# Nanobody replacements against a HicB family antitoxin

The target is a type II toxin-antitoxin system HicB family antitoxin from Pirellulaceae.

Target sequence: MSYYVIIETDQGYTIAGVREGSNAETAAQEAGGVLIDDARYHTLEQALNVLSAMPSPFPSKAMG

Starting nanobody, numbered sequentially along the chain: EVQLVESGGGVVQPGGSLRLSCAASGSTISGKIMAWYRQAPGKQRELVALIQSGDITLSADSVKGRFTISRVNAKDTVYLQMNSLRPEDTALYYCYMLKRVGGRNYQYWGQGTLVTVSS

Structure prediction before any mutation:
């Protein structure tokens, strides 16, 4: 993956990987969601660290 | 209290395979982000793979194509299938749960299971 993005799906926020030569909107569409912002993360761990620190409002049903 | 207990670690030759298990108690794993991290001696802990809602998985570049995370929600168990093992995969492997409820985040860690890859 060239980078990672955070997307919103009907199951909550998730991480999508962006392939070499692709773009964030394509990756979000393929993962069934929409981008929440323009941030790009170089590693999967950076993306998970950000996701784990995001405050409200996460859908509790999607997590539970 | 949420507990994560890893098992399946051991000693294996390069090119070998191992399957790690992580049994969760005190919480279901359905709907949570579950992950495996590892820490080699003298190195920082690093994310290896994660599994999200709908069983969507992602792996670190260093293990892509060799390691597969999976889970069985009915057993509250997460797995890491490790193939084509290399000496640099030697590490203590930790199970991780991210539980988000309302606006609050809860992170849980297991005690780790040791994987040694040596010729």
């Amino acid at each position: 993956m060239s980078y990672y993005v955070i997307i919103e799906t009907d199951q909550g926020y998730t991480i999508a990987g962006v392939r070499e030569g692709s773009n964030a909107e394509t990756a979000a569409q393929e993962a069934g969601g929409v981008l929440i912002d323009d941030a790009r993360y170089h590693t999967l761990e950076q993306a998970l660290n950000v996701l784990s620190a995001m405050p409200s409002p996460f859908p509790s049903k999607a997590m539970g | 209290e949420v507990q994560l207990v890893e098992s399946g670690g051991g000693v294996v030759q390069p090119g070998g395979s191992l399957r790690l298990s992580c049994a969760a108690s005190g919480s279901t794993i359905s709907g949570k982000i579950m992950a495996w991290y590892r820490q080699a001696p003298g190195k920082q802990r690093e994310l290896v793979a994660l599994i999200q809602s709908g069983d969507i998985t992602l792996s670190a570049d260093s293990v892509k194509g060799r390691f597969t995370i999976s889970r069985v929600n009915a057993k509250d168990t997460v797995y890491l299938q490790m193939n084509s093992l290399r000496p640099e995969d030697t590490a203590l492997y930790y199970c991780y749960m991210l539980k988000r409820v309302g606006g609050r985040n809860y992170q849980y860690w297991g005690q780790g299971t040791l994987v040694t890859v040596s010729s």

All structures and binding effects here are computed predictions, and experiments might show otherwise.

## Design 1: p.Leu98Phe/p.Gly103Arg

Is it true that p.Leu98Phe/p.Gly103Arg would leave binding unaffected? No, predicted binding drops.

In the binder's CDR3 loop, Leu98 rests against target Ser52, and the larger phenylalanine also reaches target Leu51. Binder Gly103 grazes target Pro55 and Ser56, while arginine grazes only Ser56. The added contact brings no net benefit, and neither replacement can be blamed alone. The starting nanobody remains the running best.

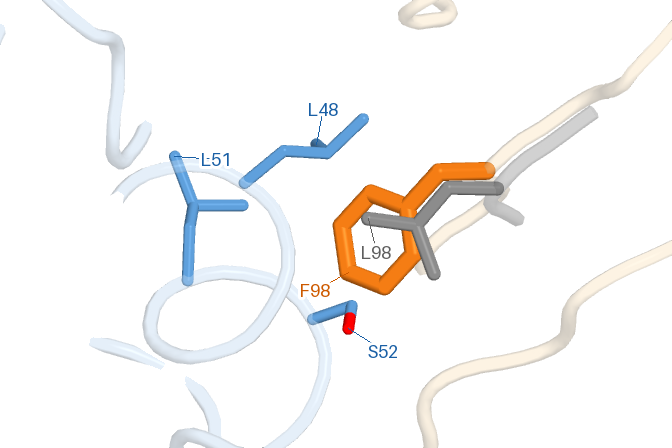
p.Leu98Phe, with the old side chain gray, the new one orange, and target Leu48, Leu51 and Ser52 blue. Each close-up shows one of several predicted models, with close polar atoms joined by dashes; the text counts only contacts that most of the models share.

## Design 2: p.Gly31His/p.Gln52Phe

What would you expect p.Gly31His/p.Gln52Phe to do to binding strength, if anything? Probably weaken it greatly, according to the prediction.

Binder Gln52, in CDR2, lies against target Thr14 and Ile15 and hydrogen-bonds to the Ile15 backbone. Gly31, in CDR1, has no stable contact. Phenylalanine cannot supply that hydrogen bond, a plausible cause, although the variant cannot be placed reliably on the target. Neither replacement is kept.

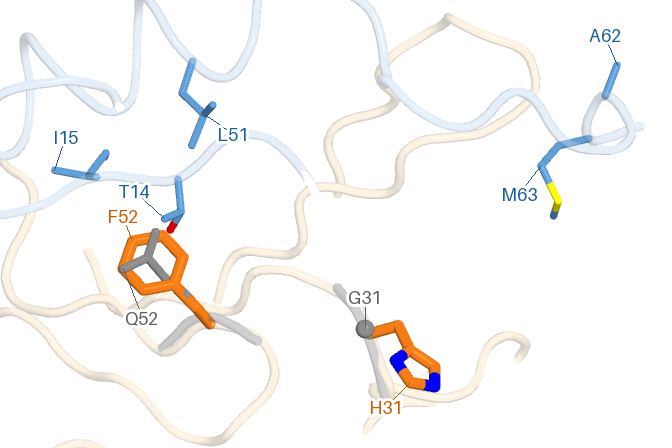
p.Gly31His/p.Gln52Phe, shown with target residues including Thr14, Ile15 and Leu51.

## Design 3: p.Leu98Ser/p.Arg100Trp

Should p.Leu98Ser/p.Arg100Trp be considered a downgrade from the running best? Yes, a large predicted downgrade.

Binder Leu98 and Arg100 meet a target helix at Ser52 and Leu51, respectively. Serine removes nonpolar surface, while tryptophan puts a rigid ring in place of a flexible, charged chain. Either might spoil the fit, but the new arrangement is too uncertain to tell. Both are dropped.

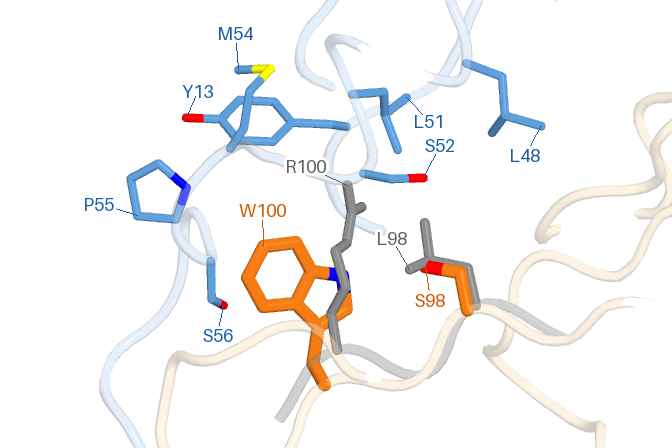
p.Leu98Ser/p.Arg100Trp among target residues including Leu51, Ser52 and Met54.

## Design 4: p.Leu58Val/p.Ser59Gly

Good or bad for binding: p.Leu58Val/p.Ser59Gly? Very bad, in the model.

In CDR2, Leu58 sits against target Ile15 and Leu44, while binder Ser59 brushes target Tyr4 and Leu44. The shorter valine may fall short of this hydrophobic patch, and glycine may loosen the backbone. With no dependable placement of the variant, both ideas are inferences. The running best stands.

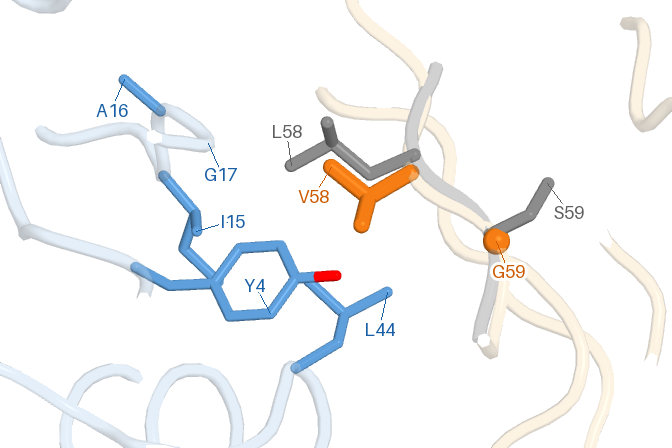
p.Leu58Val/p.Ser59Gly laid onto the earlier design's pose, near target Tyr4, Ile15 and Leu44.

## Design 5: p.Gly103Thr

The claim is that p.Gly103Thr would impair recognition of the target. True? True, predicted recognition is impaired.

At this CDR3 position, glycine and threonine both skim target Pro55 and Ser56, so the contacts do not explain the loss. Glycine may allow a loop shape that residues with side chains adopt less easily. Binder Gly103 stays.

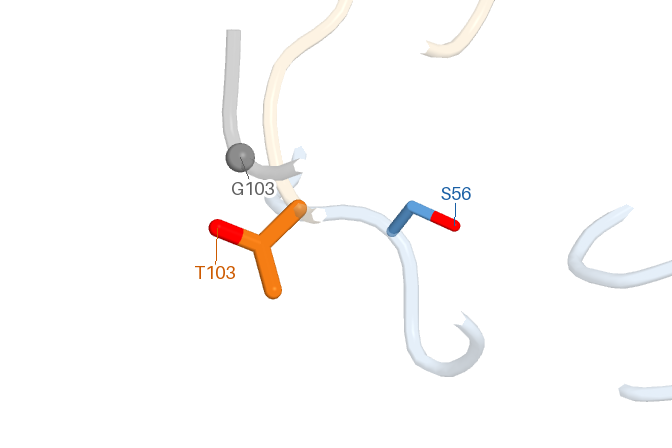
p.Gly103Thr beside target Ser56.

## Design 6: p.Ile33Leu

In the computational model, does p.Ile33Leu tighten or loosen the complex? It tightens the complex.

In CDR1, Ile33 leans on target Leu51, whereas leucine meets target Leu48, about a helical turn away. There it joins binder Tyr37, Leu47 and Leu50. Isoleucine and leucine are equal in size but branch differently, so the gain probably reflects a better shape for this hydrophobic cluster. This becomes the running best.

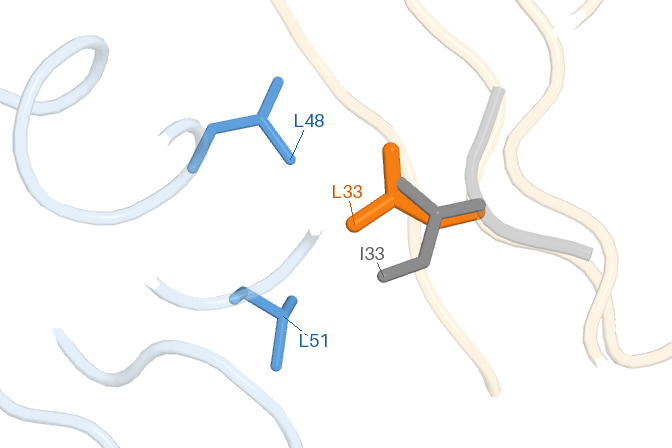
p.Ile33Leu with target Leu48 and Leu51.

## Design 7: p.Leu33Ile/p.Asn105Ser

Would p.Leu33Ile/p.Asn105Ser leave binding unaffected? No, computed binding falls sharply.

Binder residue 33 switches back from target Leu48 to Leu51, undoing the previous step. In CDR3, serine retains the hydrogen bonds that Asn105 makes to the target backbone at Ser52 and Met54. The reversal probably contributes, and those bonds reveal no additional cost from serine. The binder keeps Leu33 and Asn105.

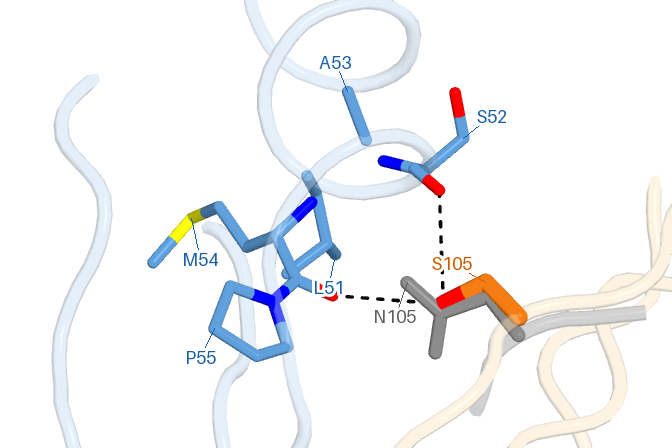
p.Asn105Ser along target Leu51 through Pro55.

## Design 8: p.Gln52Glu/p.Asn105Ser

What, if anything, should p.Gln52Glu/p.Asn105Ser do to binding strength? It is expected to weaken it severely.

In the running best, binder Gln52 hydrogen-bonds to target Thr14 and the Ile15 backbone. Glutamate has a similar shape but is charged and lacks the amide's hydrogen-bond donor, which may suit this strand poorly. Binder Asn105, a partner of the target backbone, changes too, and no trustworthy pose emerges to help separate the effects. Neither replacement carries forward.

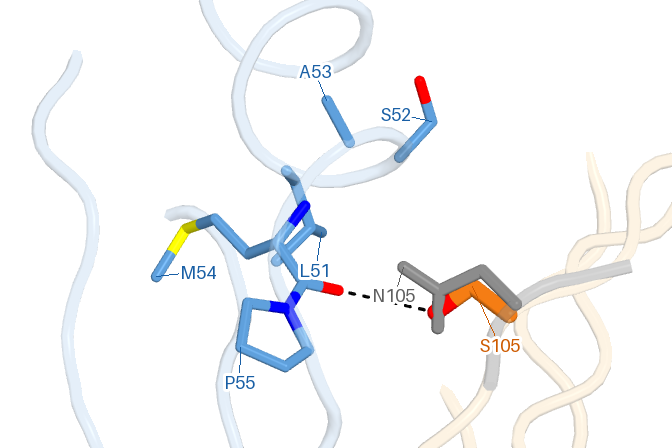
p.Asn105Ser with target residues including Ser52 and Met54.

## Design 9: p.Ser53Ala/p.Gln107Lys

Is the p.Ser53Ala/p.Gln107Lys variant a downgrade from the running best? No, it is a predicted upgrade.

In CDR2, alanine preserves the contact that Ser53 makes with target Gln11, suggesting the hydroxyl is dispensable. In CDR3, Gln107 hardly reaches target Ser52, while lysine settles against it. That closer packing may help, although neither replacement is tested alone. Both join Leu33 in the running best.

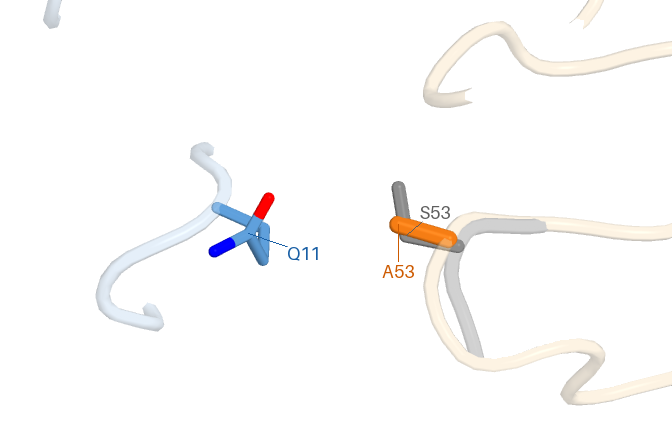
p.Ser53Ala next to target Gln11.

## Design 10: p.Lys32Asn/p.Val101Arg

Is p.Lys32Asn/p.Val101Arg good or bad for binding? Good, the model predicts.

CDR1 residue 32 has no lasting target contact before or after. Binder Val101 has none either, but Arg101 hydrogen-bonds through its backbone to target Ser56. Elsewhere, binder Ile56 gains contact with target Thr14, binder Leu58 reaches target Ala16, and binder Arg100 bonds to the target Pro55 backbone. Binder Gly103 loses its bond to the target Ser56 backbone.

These scattered changes suggest that the loops resettle, with no sign of a new charge pair. Both replacements enter the running best, and their shares of the gain are unknown.

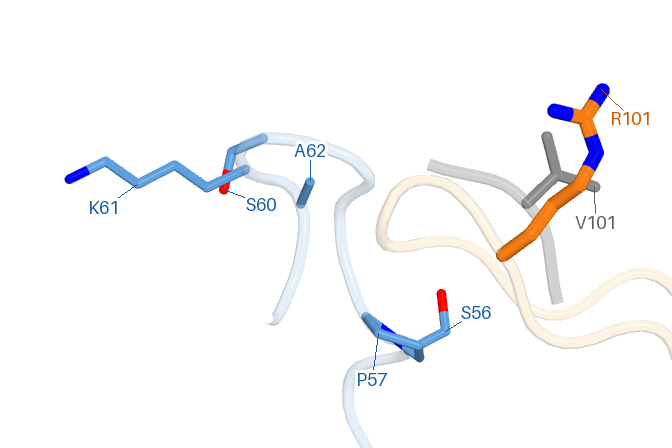
p.Val101Arg with target residues including Ser56, Pro57 and Ser60.

## Design 11: p.Gln52His/p.Arg104Asp

True or false: p.Gln52His/p.Arg104Asp would impair recognition? True, modelled recognition suffers badly.

Binder His52 still touches target Thr14 but loses glutamine's packing and hydrogen bond with target Ile15. In CDR3, the Arg104 backbone bonds to target Ser56, which Asp104 only brushes. Binder Ile56, Lys64 and Arg100 also lose their links to target Thr14, Tyr4 and Pro55, respectively. Either replacement could be responsible, and both are discarded.

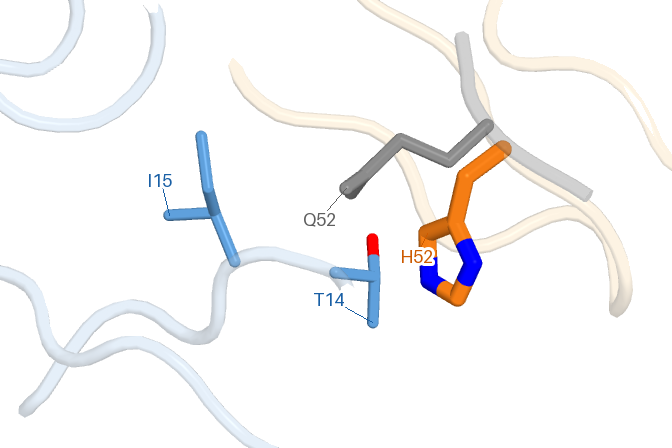
p.Gln52His beside target Thr14 and Ile15.

## Design 12: p.Gln52Glu/p.Arg100Ile

Does p.Gln52Glu/p.Arg100Ile tighten or loosen the modelled complex? It loosens it greatly.

By now, binder Arg100 bonds to the target backbone at Leu51, Met54 and Pro55 and lies against target Leu51 and Ser56. An isoleucine side chain cannot form those bonds, and glutamate again removes the amide facing target Ile15. Both losses may matter, but the variant's position on the target is unresolved. The running best is unchanged.

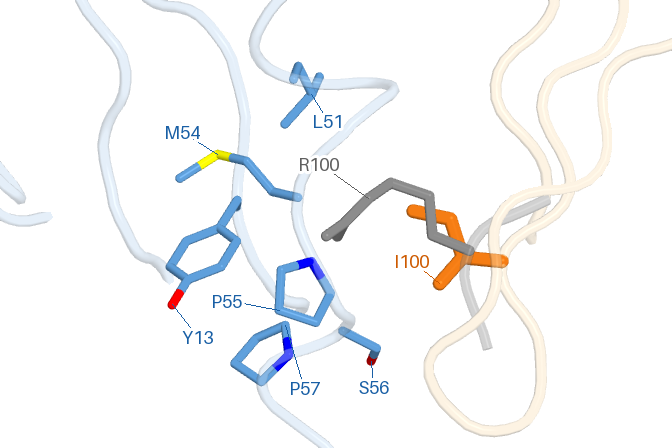
p.Arg100Ile among target residues including Leu51, Met54, Pro55 and Ser56.

## Design 13: p.Leu50Ala/p.Gly54Glu

Is it true that binding would be unaffected by p.Leu50Ala/p.Gly54Glu? No, it is predicted to drop steeply.

In CDR2, Leu50 nestles against target Leu44 and Leu48, while binder Gly54 just reaches target Gln11. Alanine could leave a hole in the hydrophobic cluster, and glutamate could crowd or strain the loop. No reliable pose supports either explanation over the other. Both replacements are set aside.

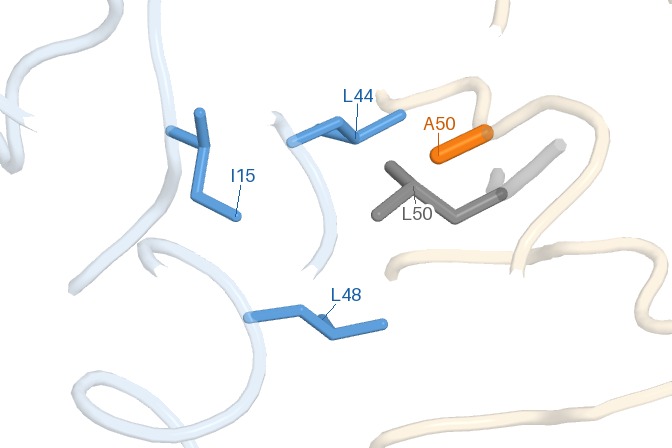
p.Leu50Ala with target Ile15, Leu44 and Leu48.

## Design 14: p.Leu98Ile/p.Gly102Arg

How would you expect p.Leu98Ile/p.Gly102Arg to affect binding strength? The computed effect is to weaken it.

Binder residue 98 keeps its contact with target Ser52. Binder Gly102, however, has a backbone-to-backbone hydrogen bond with target Pro57, and arginine holds no steady contact there. Binder Leu58 also loses target Ala16, and binder Arg100 loses its packing against target Leu51 and bond to Pro55. CDR3 may need glycine's flexibility, though isoleucine could contribute too. Neither replacement is retained.

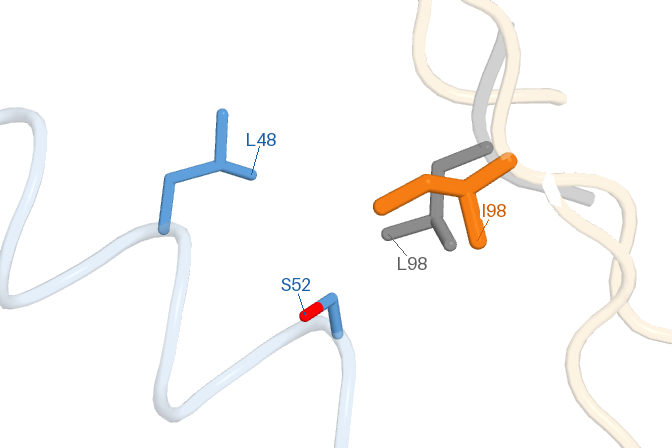
p.Leu98Ile near target Leu48 and Ser52.

## Design 15: p.Ile29Val/p.Gln52Ala

Does p.Ile29Val/p.Gln52Ala count as a downgrade from the running best? Yes, a major one in the prediction.

CDR1 residue 29 makes no consistent contact in either form. Binder Ala52 scarcely reaches target Thr14 and gives up glutamine's hold on target Ile15. Binder Lys64 loses its bond to target Tyr4, and binder Arg100 loses some contact with target Leu51 and Met54. Removing the glutamine seems the likelier cause, though it is not isolated. The running best stays.

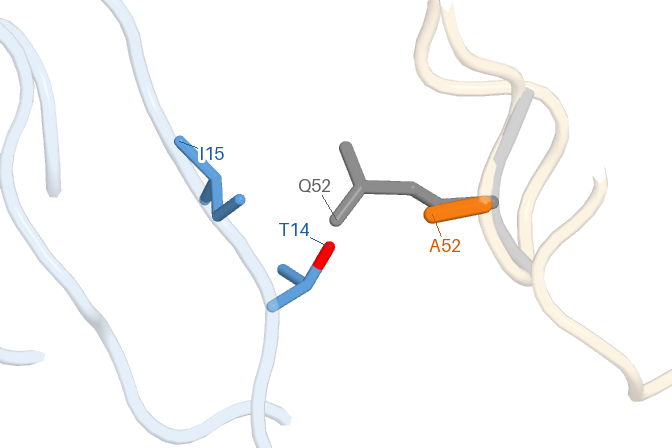
p.Gln52Ala with target Thr14 and Ile15.

## Design 16: p.Leu58Met/p.Asn105Val

Good or bad for predicted binding: p.Leu58Met/p.Asn105Val? Bad.

Binder Met58 covers the same target residues as leucine: Tyr4, Ile15, Ala16 and Leu44. Binder Val105 touches target Pro55 but forfeits asparagine's bonds to the target backbone at Ser52 and Met54. Binder Leu98 gains target Leu51, while binder Ile56, Arg100 and Arg101 lose contacts. New nonpolar packing apparently fails to offset the lost hydrogen bonds, although methionine may share the blame. Both replacements are left behind.

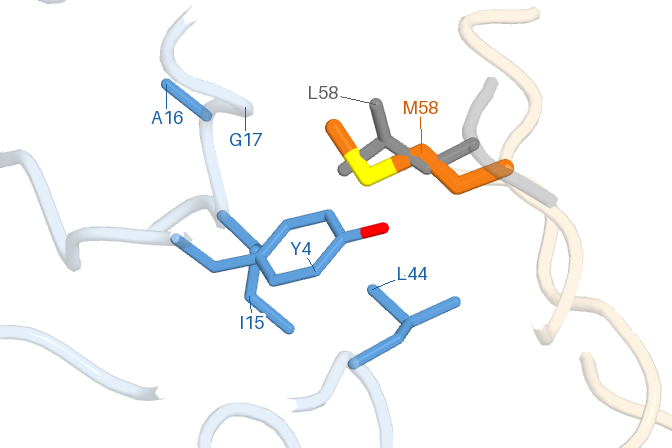
p.Leu58Met with target residues including Tyr4, Ile15, Ala16 and Leu44.

## Design 17: p.Ile56Pro

Suppose someone says p.Ile56Pro would impair recognition. True? True, recognition is predicted to decline.

In CDR2, Ile56 rests on target Thr14, while proline makes no persistent contact. Binder Ala53 also leaves target Gln11, and binder Arg100 and Arg101 lose their bonds to target Pro55 and Ser56, respectively. Proline's constrained backbone may reshape CDR2 and shift how the nanobody sits. The binder keeps Ile56.

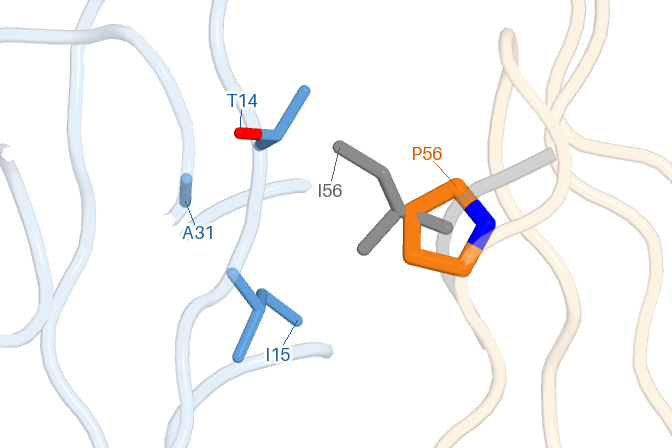
p.Ile56Pro with target Thr14, Ile15 and Ala31.

## The overall best and what the target favors

Design 10 is the overall best. It carries p.Lys32Asn/p.Ile33Leu/p.Ser53Ala/p.Val101Arg/p.Gln107Lys and is predicted to bind far better than the starting nanobody, with a confidently modelled interface.

Its sequence: EVQLVESGGGVVQPGGSLRLSCAASGSTISGNLMAWYRQAPGKQRELVALIQAGDITLSADSVKGRFTISRVNAKDTVYLQMNSLRPEDTALYYCYMLKRRGGRNYKYWGQGTLVTVSS

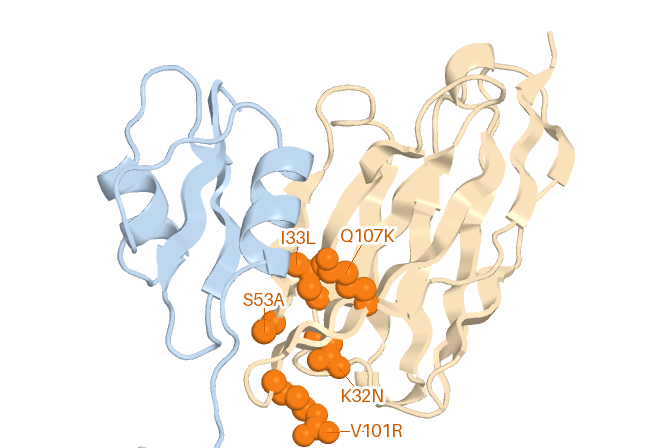
The whole final complex, with the target pale blue, the binder pale orange and side chains that differ from the start as orange spheres.

The predictions favor a hydrophobic face over target Leu44 and Leu48, formed by binder Leu33, Tyr37, Leu47, Leu50 and Leu58. Shape appears to matter: leucine at binder position 33 is the only gain traced to a single replacement.

They also favor side chains that hydrogen-bond to the target backbone: binder Gln52 at target Ile15, and binder Arg100 and Asn105 along target Leu51 to Pro55. Binder residues 101 to 104 use their own backbone to hold target Ser56 and Pro57, with glycine preferred at 102 and 103.

The predictions argue against shortening binder Leu50 or Leu58, adding bulk at those glycines, or putting proline at binder position 56. Every design replacing binder Leu98 fares worse, and every design replacing Gln52 or Arg100 far worse. Most of this evidence comes from paired replacements, so the role of each position remains an inference.